Q: What is the target, and where is the site?

A: It is a carrier domain-containing protein. The modelled site is mostly loop, with a short helical stretch.

Q: The target sequence is: MAELTIQDLIDIFNRSNGDQDPVEPTGDPSDVTFAALGFDSLTTLNAVRRIERKHGVELGENVISEARTPRQLLDRVNAALAAA

The starting nanobody is: EVQLVESGGGLVQPGGSLRLSCAASGFTGSVYLGAWFRQAPGKEREGVSGIVLTSDYMYYADSVKGRFTISSDNAKNTVYLQMNSLRPEDTAVYYCARALSPDANIRRAEHYDYWGKGTLVTVSS

Structure prediction before any mutation:
Amino acid sequence: MAELTIQDLIDIFNRSNGDQDPVEPTGDPSDVTFAALGFDSLTTLNAVRRIERKHGVELGENVISEARTPRQLLDRVNAALAAA
Amino acid sequence: EVQLVESGGGLVQPGGSLRLSCAASGFTGSVYLGAWFRQAPGKEREGVSGIVLTSDYMYYADSVKGRFTISSDNAKNTVYLQMNSLRPEDTAVYYCARALSPDANIRRAEHYDYWGKGTLVTVSS
């Protein structure tokens, strides 16, 4: 199973961000919320659904409220992959 | 009562430098974002730079990257903007802002809860 990295998540979010300028982290974004990084809730939802389709996982109904940072989302994805 | 007070504005020649300060008082809880916005006459307010106060993650508008540096001193509740290589198009009133919520978008003015009154920066020969 392919392992996602924090940068992979940022890339997925940037691809889901429409016409907005890409987020280019200047430091470690792992514990910065997606909102603070500049991603709105629609972008976050689209990115999460893209991850679910690509990897064949379900991340849960409350993923956006519970996994607010790249680290939290990555941990949730890894847990879902392990359970599969 | 929350107050944000900017200082350090003034008149400077092109190529010069200024350092803006934004001292905060009256916060009773956590503050997540600090930022600088600016508004030139006849133009809409635009974001300049922002910082996540808990992690030192920083955002810069493309027009100021490499010239401006945001920083914070959390012990003093102060956010700074070091402005180098100033150009006439940097002339504006500069506003500091703070956001309490981790759901705030660092780039969106409407997500900031508290604003200073502004400090004028004029870059002219």

How do they meet?

A: Numbering runs sequentially along each chain, not by an antibody scheme. The binder's CDR loops face target residues Pro25 to Gly38, with Ala35 to Leu37 helical, and Arg68. Every structure and outcome here is computed, with no experimental support. Each mutant is compared with the template, the best design so far.

Q: What does p.Tyr32Trp/p.Asn105Gly do?

A: It ranks lower. In the template, CDR1 Tyr32 hydrogen-bonds to the target's Thr33 backbone and touches its Ala36, while CDR3 Asn105 rests against target Gly38. The mutant has no reliable pose, so neither the bulkier ring nor the flexible glycine can be singled out.

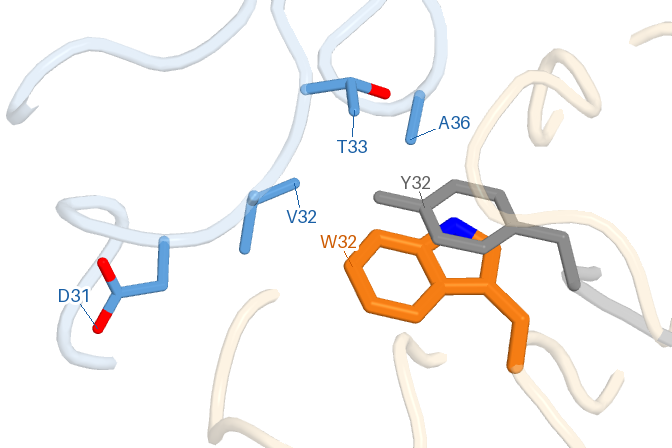
Binder p.Tyr32Trp near target Asp31, Val32, Thr33 and Ala36, with the old side chain gray, the new one orange and target residues blue. Here and below, any dashes link polar atoms that lie close in one sampled model; the discussion ignores those that don't recur across predictions.

Q: And p.Ser55Asn/p.Ile106Leu?

A: This is a predicted gain. CDR2 Ser55 only grazes target Val32, whereas the longer Asn hydrogen-bonds to the target's Asp31 backbone. In CDR3, Leu106 lies against target Ala36 as Ile did, though binder Tyr32 loses its contact there. Either replacement could be responsible, and both enter the template.

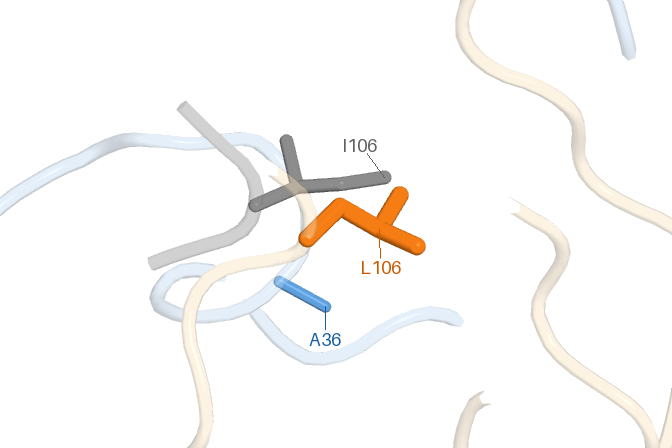
Binder p.Ile106Leu beside target Ala36.

Q: What about p.Pro102Glu?

A: It is predicted to stabilize the complex. This CDR3 position keeps its backbone hydrogen bond to target Thr33, and Glu adds a salt bridge to target Arg68, which already pairs with binder Asp103. Reaching that arginine plausibly explains the gain. Glu102 is carried forward.

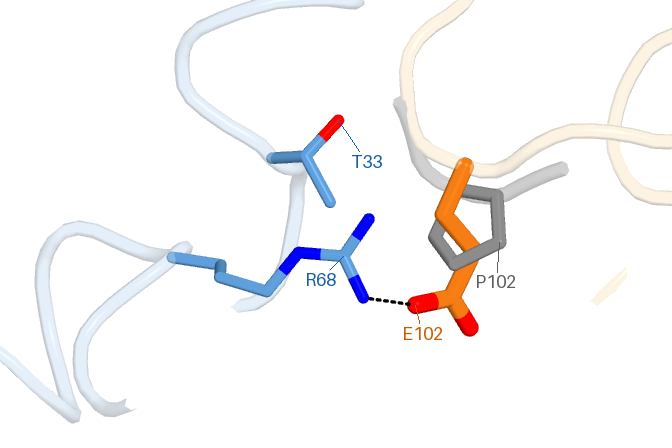
Binder p.Pro102Glu with target Thr33 and Arg68.

Q: How does p.Val52Leu/p.Asn105Leu fare?

A: It ranks far lower. CDR2 Val52 sits against target Val32, and Asn105 brushes the target's Ala35, Ala36 and Gly38. No dependable pose emerges with the leucines, so crowding is only a guess.

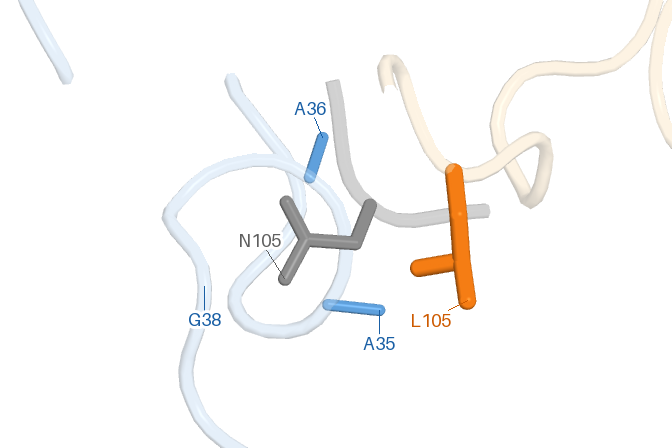
Binder p.Asn105Leu near target Ala35, Ala36 and Gly38.

Q: And p.Ala104Thr/p.Asn105Val?

A: The calculation strongly disfavors it. CDR3 Ala104 normally makes a backbone-to-backbone hydrogen bond with target Ala36, with Asn105 alongside. Both new residues branch close to the main chain and might distort this approach, but the pose is too uncertain to tell.

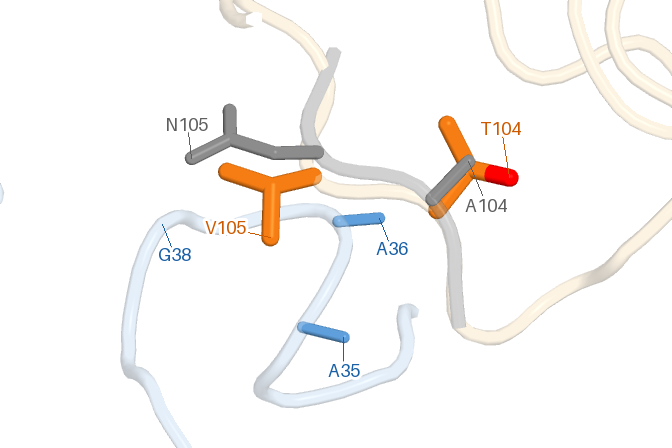
Binder p.Ala104Thr/p.Asn105Val laid onto the template's pose, with target Ala35, Ala36 and Gly38.

Q: What comes of p.Asn55Ala/p.Ala99Ser?

A: The ranking is essentially unchanged, and the template stays. Ala55 gives up the bond to target Asp31 and just skims target Val32, while binder Leu106 loses its packing on target Ala36. CDR3 position 99 has no steady target contact either way. The Asn55 bond therefore looks dispensable, unless Ser99 compensates.

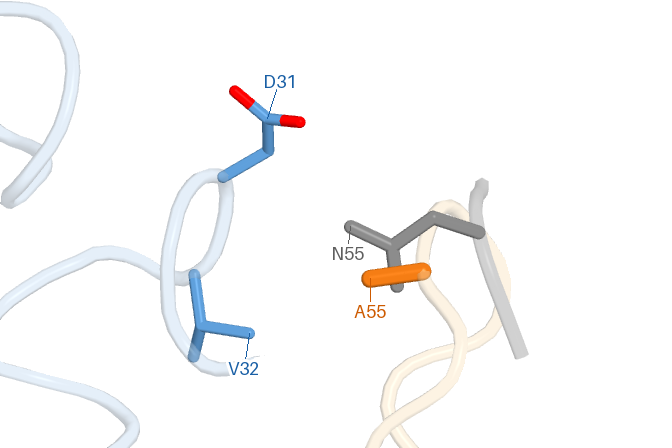
Binder p.Asn55Ala near target Asp31 and Val32.

Q: How about p.Tyr59Leu/p.Glu102Ser?

A: It is a predicted loss. Ser102 keeps the backbone bond to target Thr33 but drops the Arg68 salt bridge. In CDR2, Leu59 reaches target Ala36, where Tyr made no lasting contact. Elsewhere, binder Asn105 gains a bond to target Ala35, but binder Asn55 and Leu106 lose their hydrogen bonds, and framework Asp62 nears the like-charged target Asp21. The lost bridge is one possible cause among several.

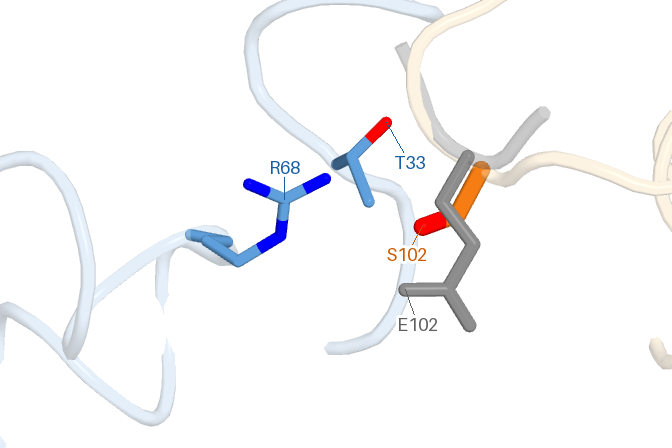
Binder p.Glu102Ser with target Thr33 and Arg68.

Q: And p.Val31Pro/p.Glu102Leu?

A: The calculation favors it. Leu102 retains the backbone bond and trades the salt bridge for packing against target Thr33 and Arg68, whose side chains both offer nonpolar surface. Size may thus matter more than charge here. CDR1 position 31 makes no steady contact before or after, though proline could help by stiffening the loop. Both replacements are kept.

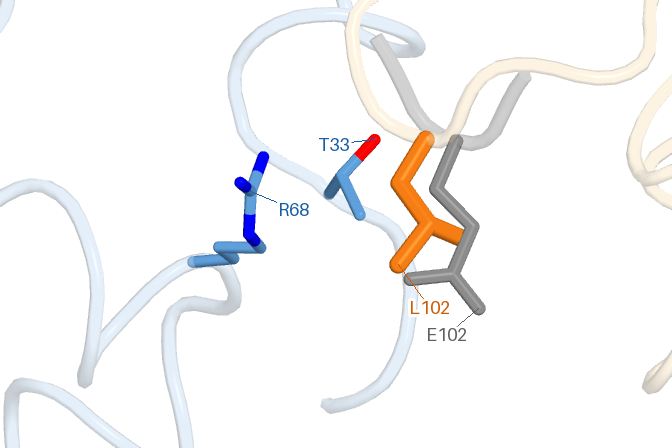
Binder p.Glu102Leu with target Thr33 and Arg68.

Q: What does p.Tyr32Pro do?

A: It is predicted to destabilize the complex greatly. Binder Tyr32 both hydrogen-bonds to and leans on target Thr33. Proline has neither an aromatic ring nor a hydrogen-bond donor, which may be why no convincing pose remains.

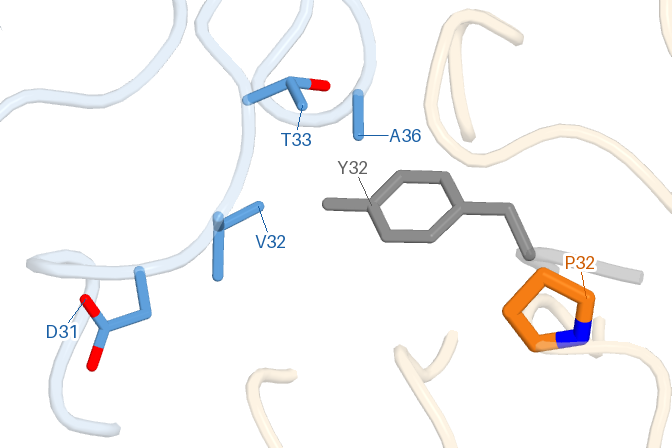
Binder p.Tyr32Pro near target Asp31, Val32, Thr33 and Ala36.

Q: And p.Met58His/p.Asp103Ile?

A: This brings a large predicted loss. In CDR2, His58 keeps the backbone bond that Met makes to target Thr26. In CDR3, Ile103 exchanges the salt bridge for glancing contact with target Ala35 and Arg68. Losing the charge pair is the likelier cause, although histidine may contribute.

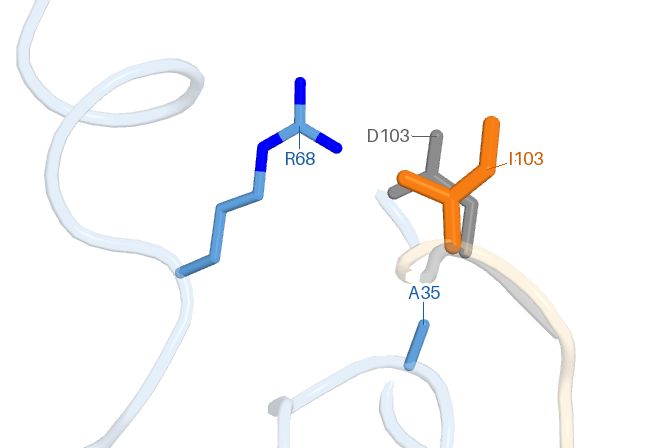
Binder p.Asp103Ile with target Ala35 and Arg68.

Q: Where does p.Ala104Asp/p.Leu106Trp land?

A: It ranks much lower. Binder Ala104 and Leu106 both bond backbone-to-backbone with target Ala36, and Leu106 also nestles against it. A charge and a large ring may not fit so near the target's main chain, but there is no trustworthy pose to confirm that.

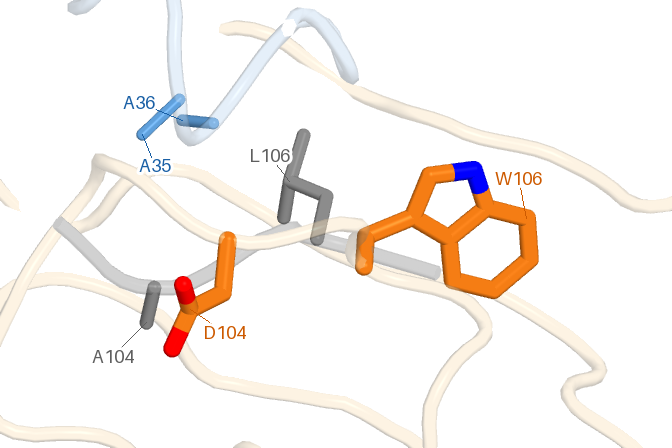
Binder p.Ala104Asp/p.Leu106Trp laid onto the template's pose, with target Ala35 and Ala36.

Q: What about p.Leu102Gly/p.Asp103Ala?

A: It is disfavored by the calculation. Gly102 holds the backbone bond to target Thr33 but loses leucine's packing, and Ala103 merely brushes target Ala35 and Arg68. The arginine is left without its nonpolar neighbour or its charge partner, and either could matter.

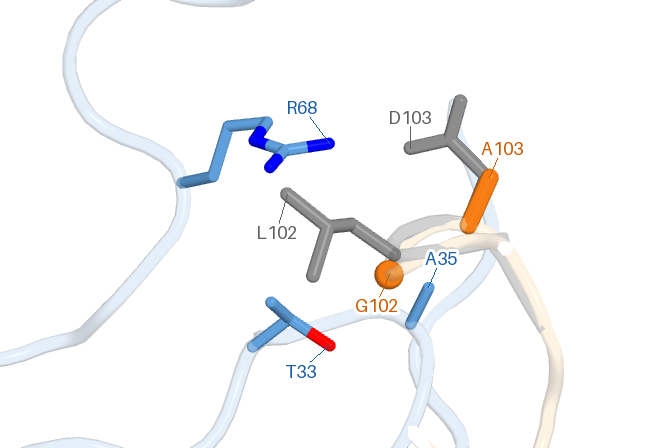
Binder p.Leu102Gly/p.Asp103Ala with target Thr33, Ala35 and Arg68.

Q: And p.Tyr32Val?

A: It ranks far lower, without a reliable pose. Valine is short and has no hydroxyl, so it probably cannot reproduce tyrosine's bonding and packing at target Thr33.

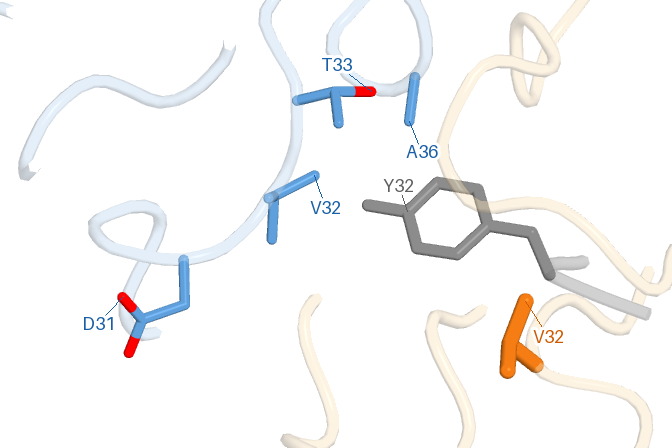
Binder p.Tyr32Val near target Asp31, Val32, Thr33 and Ala36.

Q: How does p.Met58Asn/p.Ala99Ser compare?

A: It ranks higher and becomes the template. Asn58 makes the same backbone bond to target Thr26 as Met, and Ser99 makes no steady contact. The contacts do not explain the gain or show which replacement provides it.

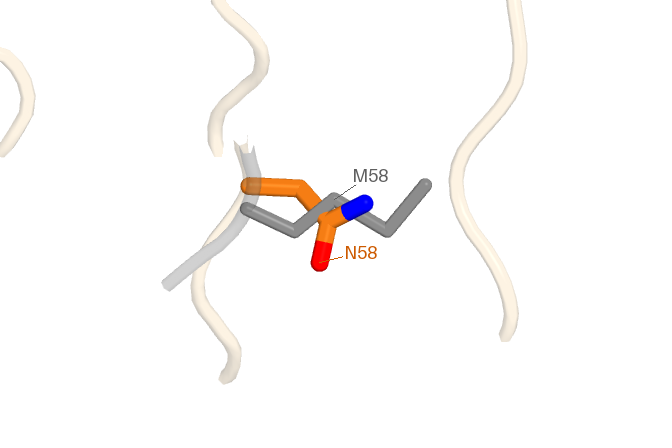
Binder p.Met58Asn, with no target residue close enough to draw.

Q: And p.Asn58Gln?

A: That is a predicted loss. The backbone bond to target Thr26 survives, but neighbouring binder Tyr57 loses a hydrogen bond to that threonine. The shorter amide may position this part of CDR2 better.

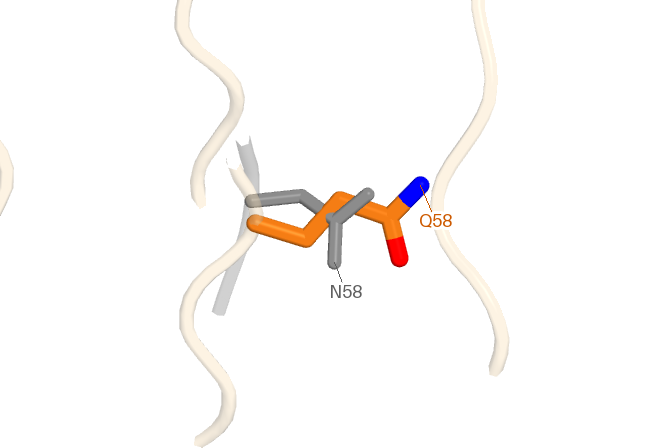
Binder p.Asn58Gln, with no target residue near enough to be shown.

Q: What happens with p.Tyr32Arg/p.Tyr59Ala?

A: It is heavily disfavored by the calculation, and the pose becomes uncertain. Binder Tyr59 only grazes target Thr26, whereas Tyr32 bonds to and packs against target Thr33. The other replacements of Tyr32 make arginine the main suspect, though it is not tested alone.

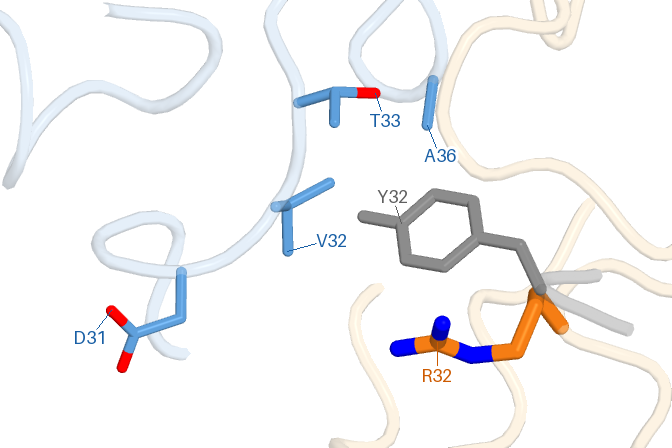
Binder p.Tyr32Arg near target Asp31, Val32, Thr33 and Ala36.

Q: And p.Tyr57Met/p.Asn105Tyr?

A: The predicted loss is large. CDR2 Tyr57 hydrogen-bonds to target Thr26 and lies across Gly27, Asp28, Val32 and Leu37. Met retains much of the packing but none of those bonds. Tyr105 goes beyond asparagine's light touch to rest on target Ala35 and Asp40, while binder Leu106 loses its backbone bond and Leu102 leaves target Arg68. New contacts elsewhere apparently fail to compensate.

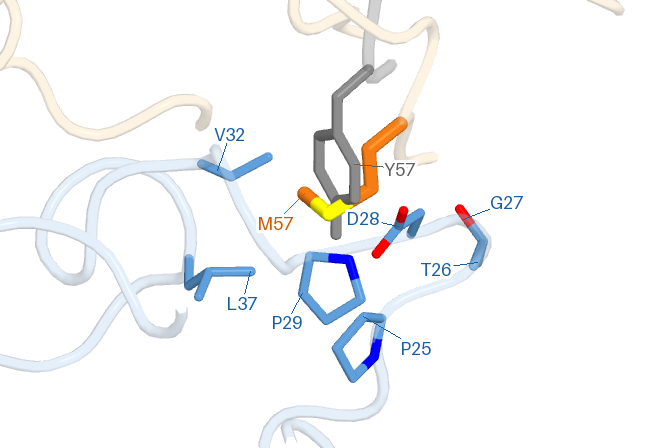
Binder p.Tyr57Met with target Pro25, Thr26, Gly27, Asp28, Pro29, Val32 and Leu37.

Q: What about p.Asn55Glu/p.Ala104Thr?

A: It is predicted to destabilize the complex markedly. Glu55 touches target Asp31 and Val32, but swaps a hydrogen bond for a negative charge beside that aspartate. Thr104 keeps the backbone bond to target Ala36. Repulsion is plausible, yet Thr104 appears in another poorly ranked mutant and may share the blame.

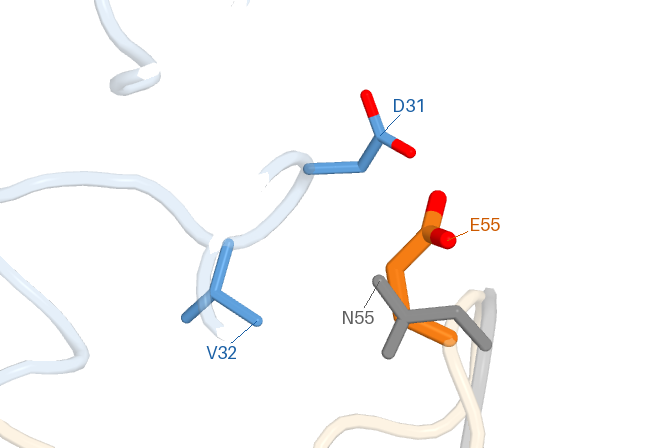
Binder p.Asn55Glu near target Asp31 and Val32.

Q: Which design is best overall?

A: It is p.Val31Pro/p.Ser55Asn/p.Met58Asn/p.Ala99Ser/p.Pro102Leu/p.Ile106Leu, which ranks far higher than the start and has a confidently predicted interface.

Its sequence is: EVQLVESGGGLVQPGGSLRLSCAASGFTGSPYLGAWFRQAPGKEREGVSGIVLTNDYNYYADSVKGRFTISSDNAKNTVYLQMNSLRPEDTAVYYCARSLSLDANLRRAEHYDYWGKGTLVTVSS

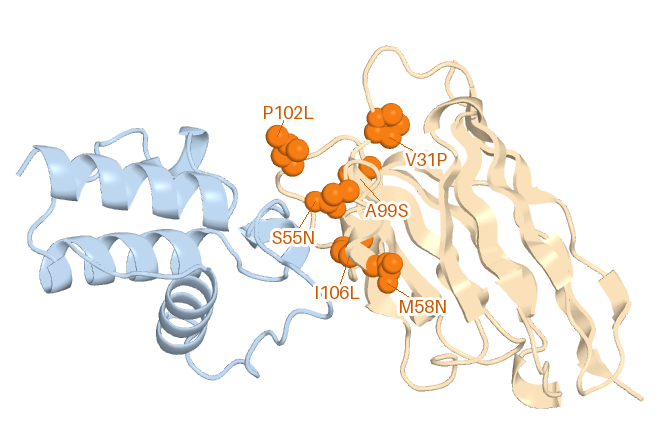
The final complex, with the target pale blue, the binder pale orange and side chains that differ from the start as orange spheres.

Q: What does this target want from a binder?

A: The predictions favor hydrogen bonds to its exposed backbone, supported by close packing. On the binder, that means Tyr32 against target Thr33, Tyr57 across the Thr26 loop, and Asn rather than Gln at 58. Target Arg68 is best met by a sizeable side chain at binder position 102, Leu or Glu, beside an acidic Asp103. A small Ala104 and a nonpolar Leu106 suit target Ala36, and a neutral residue at binder position 55 suits target Asp31.

The predictions argue against replacing Tyr32. On weaker evidence from paired replacements, they also disfavor replacing Tyr57 or Asn105, shrinking 102, removing the charge at 103, enlarging 104 or 106, and placing an acid at 55.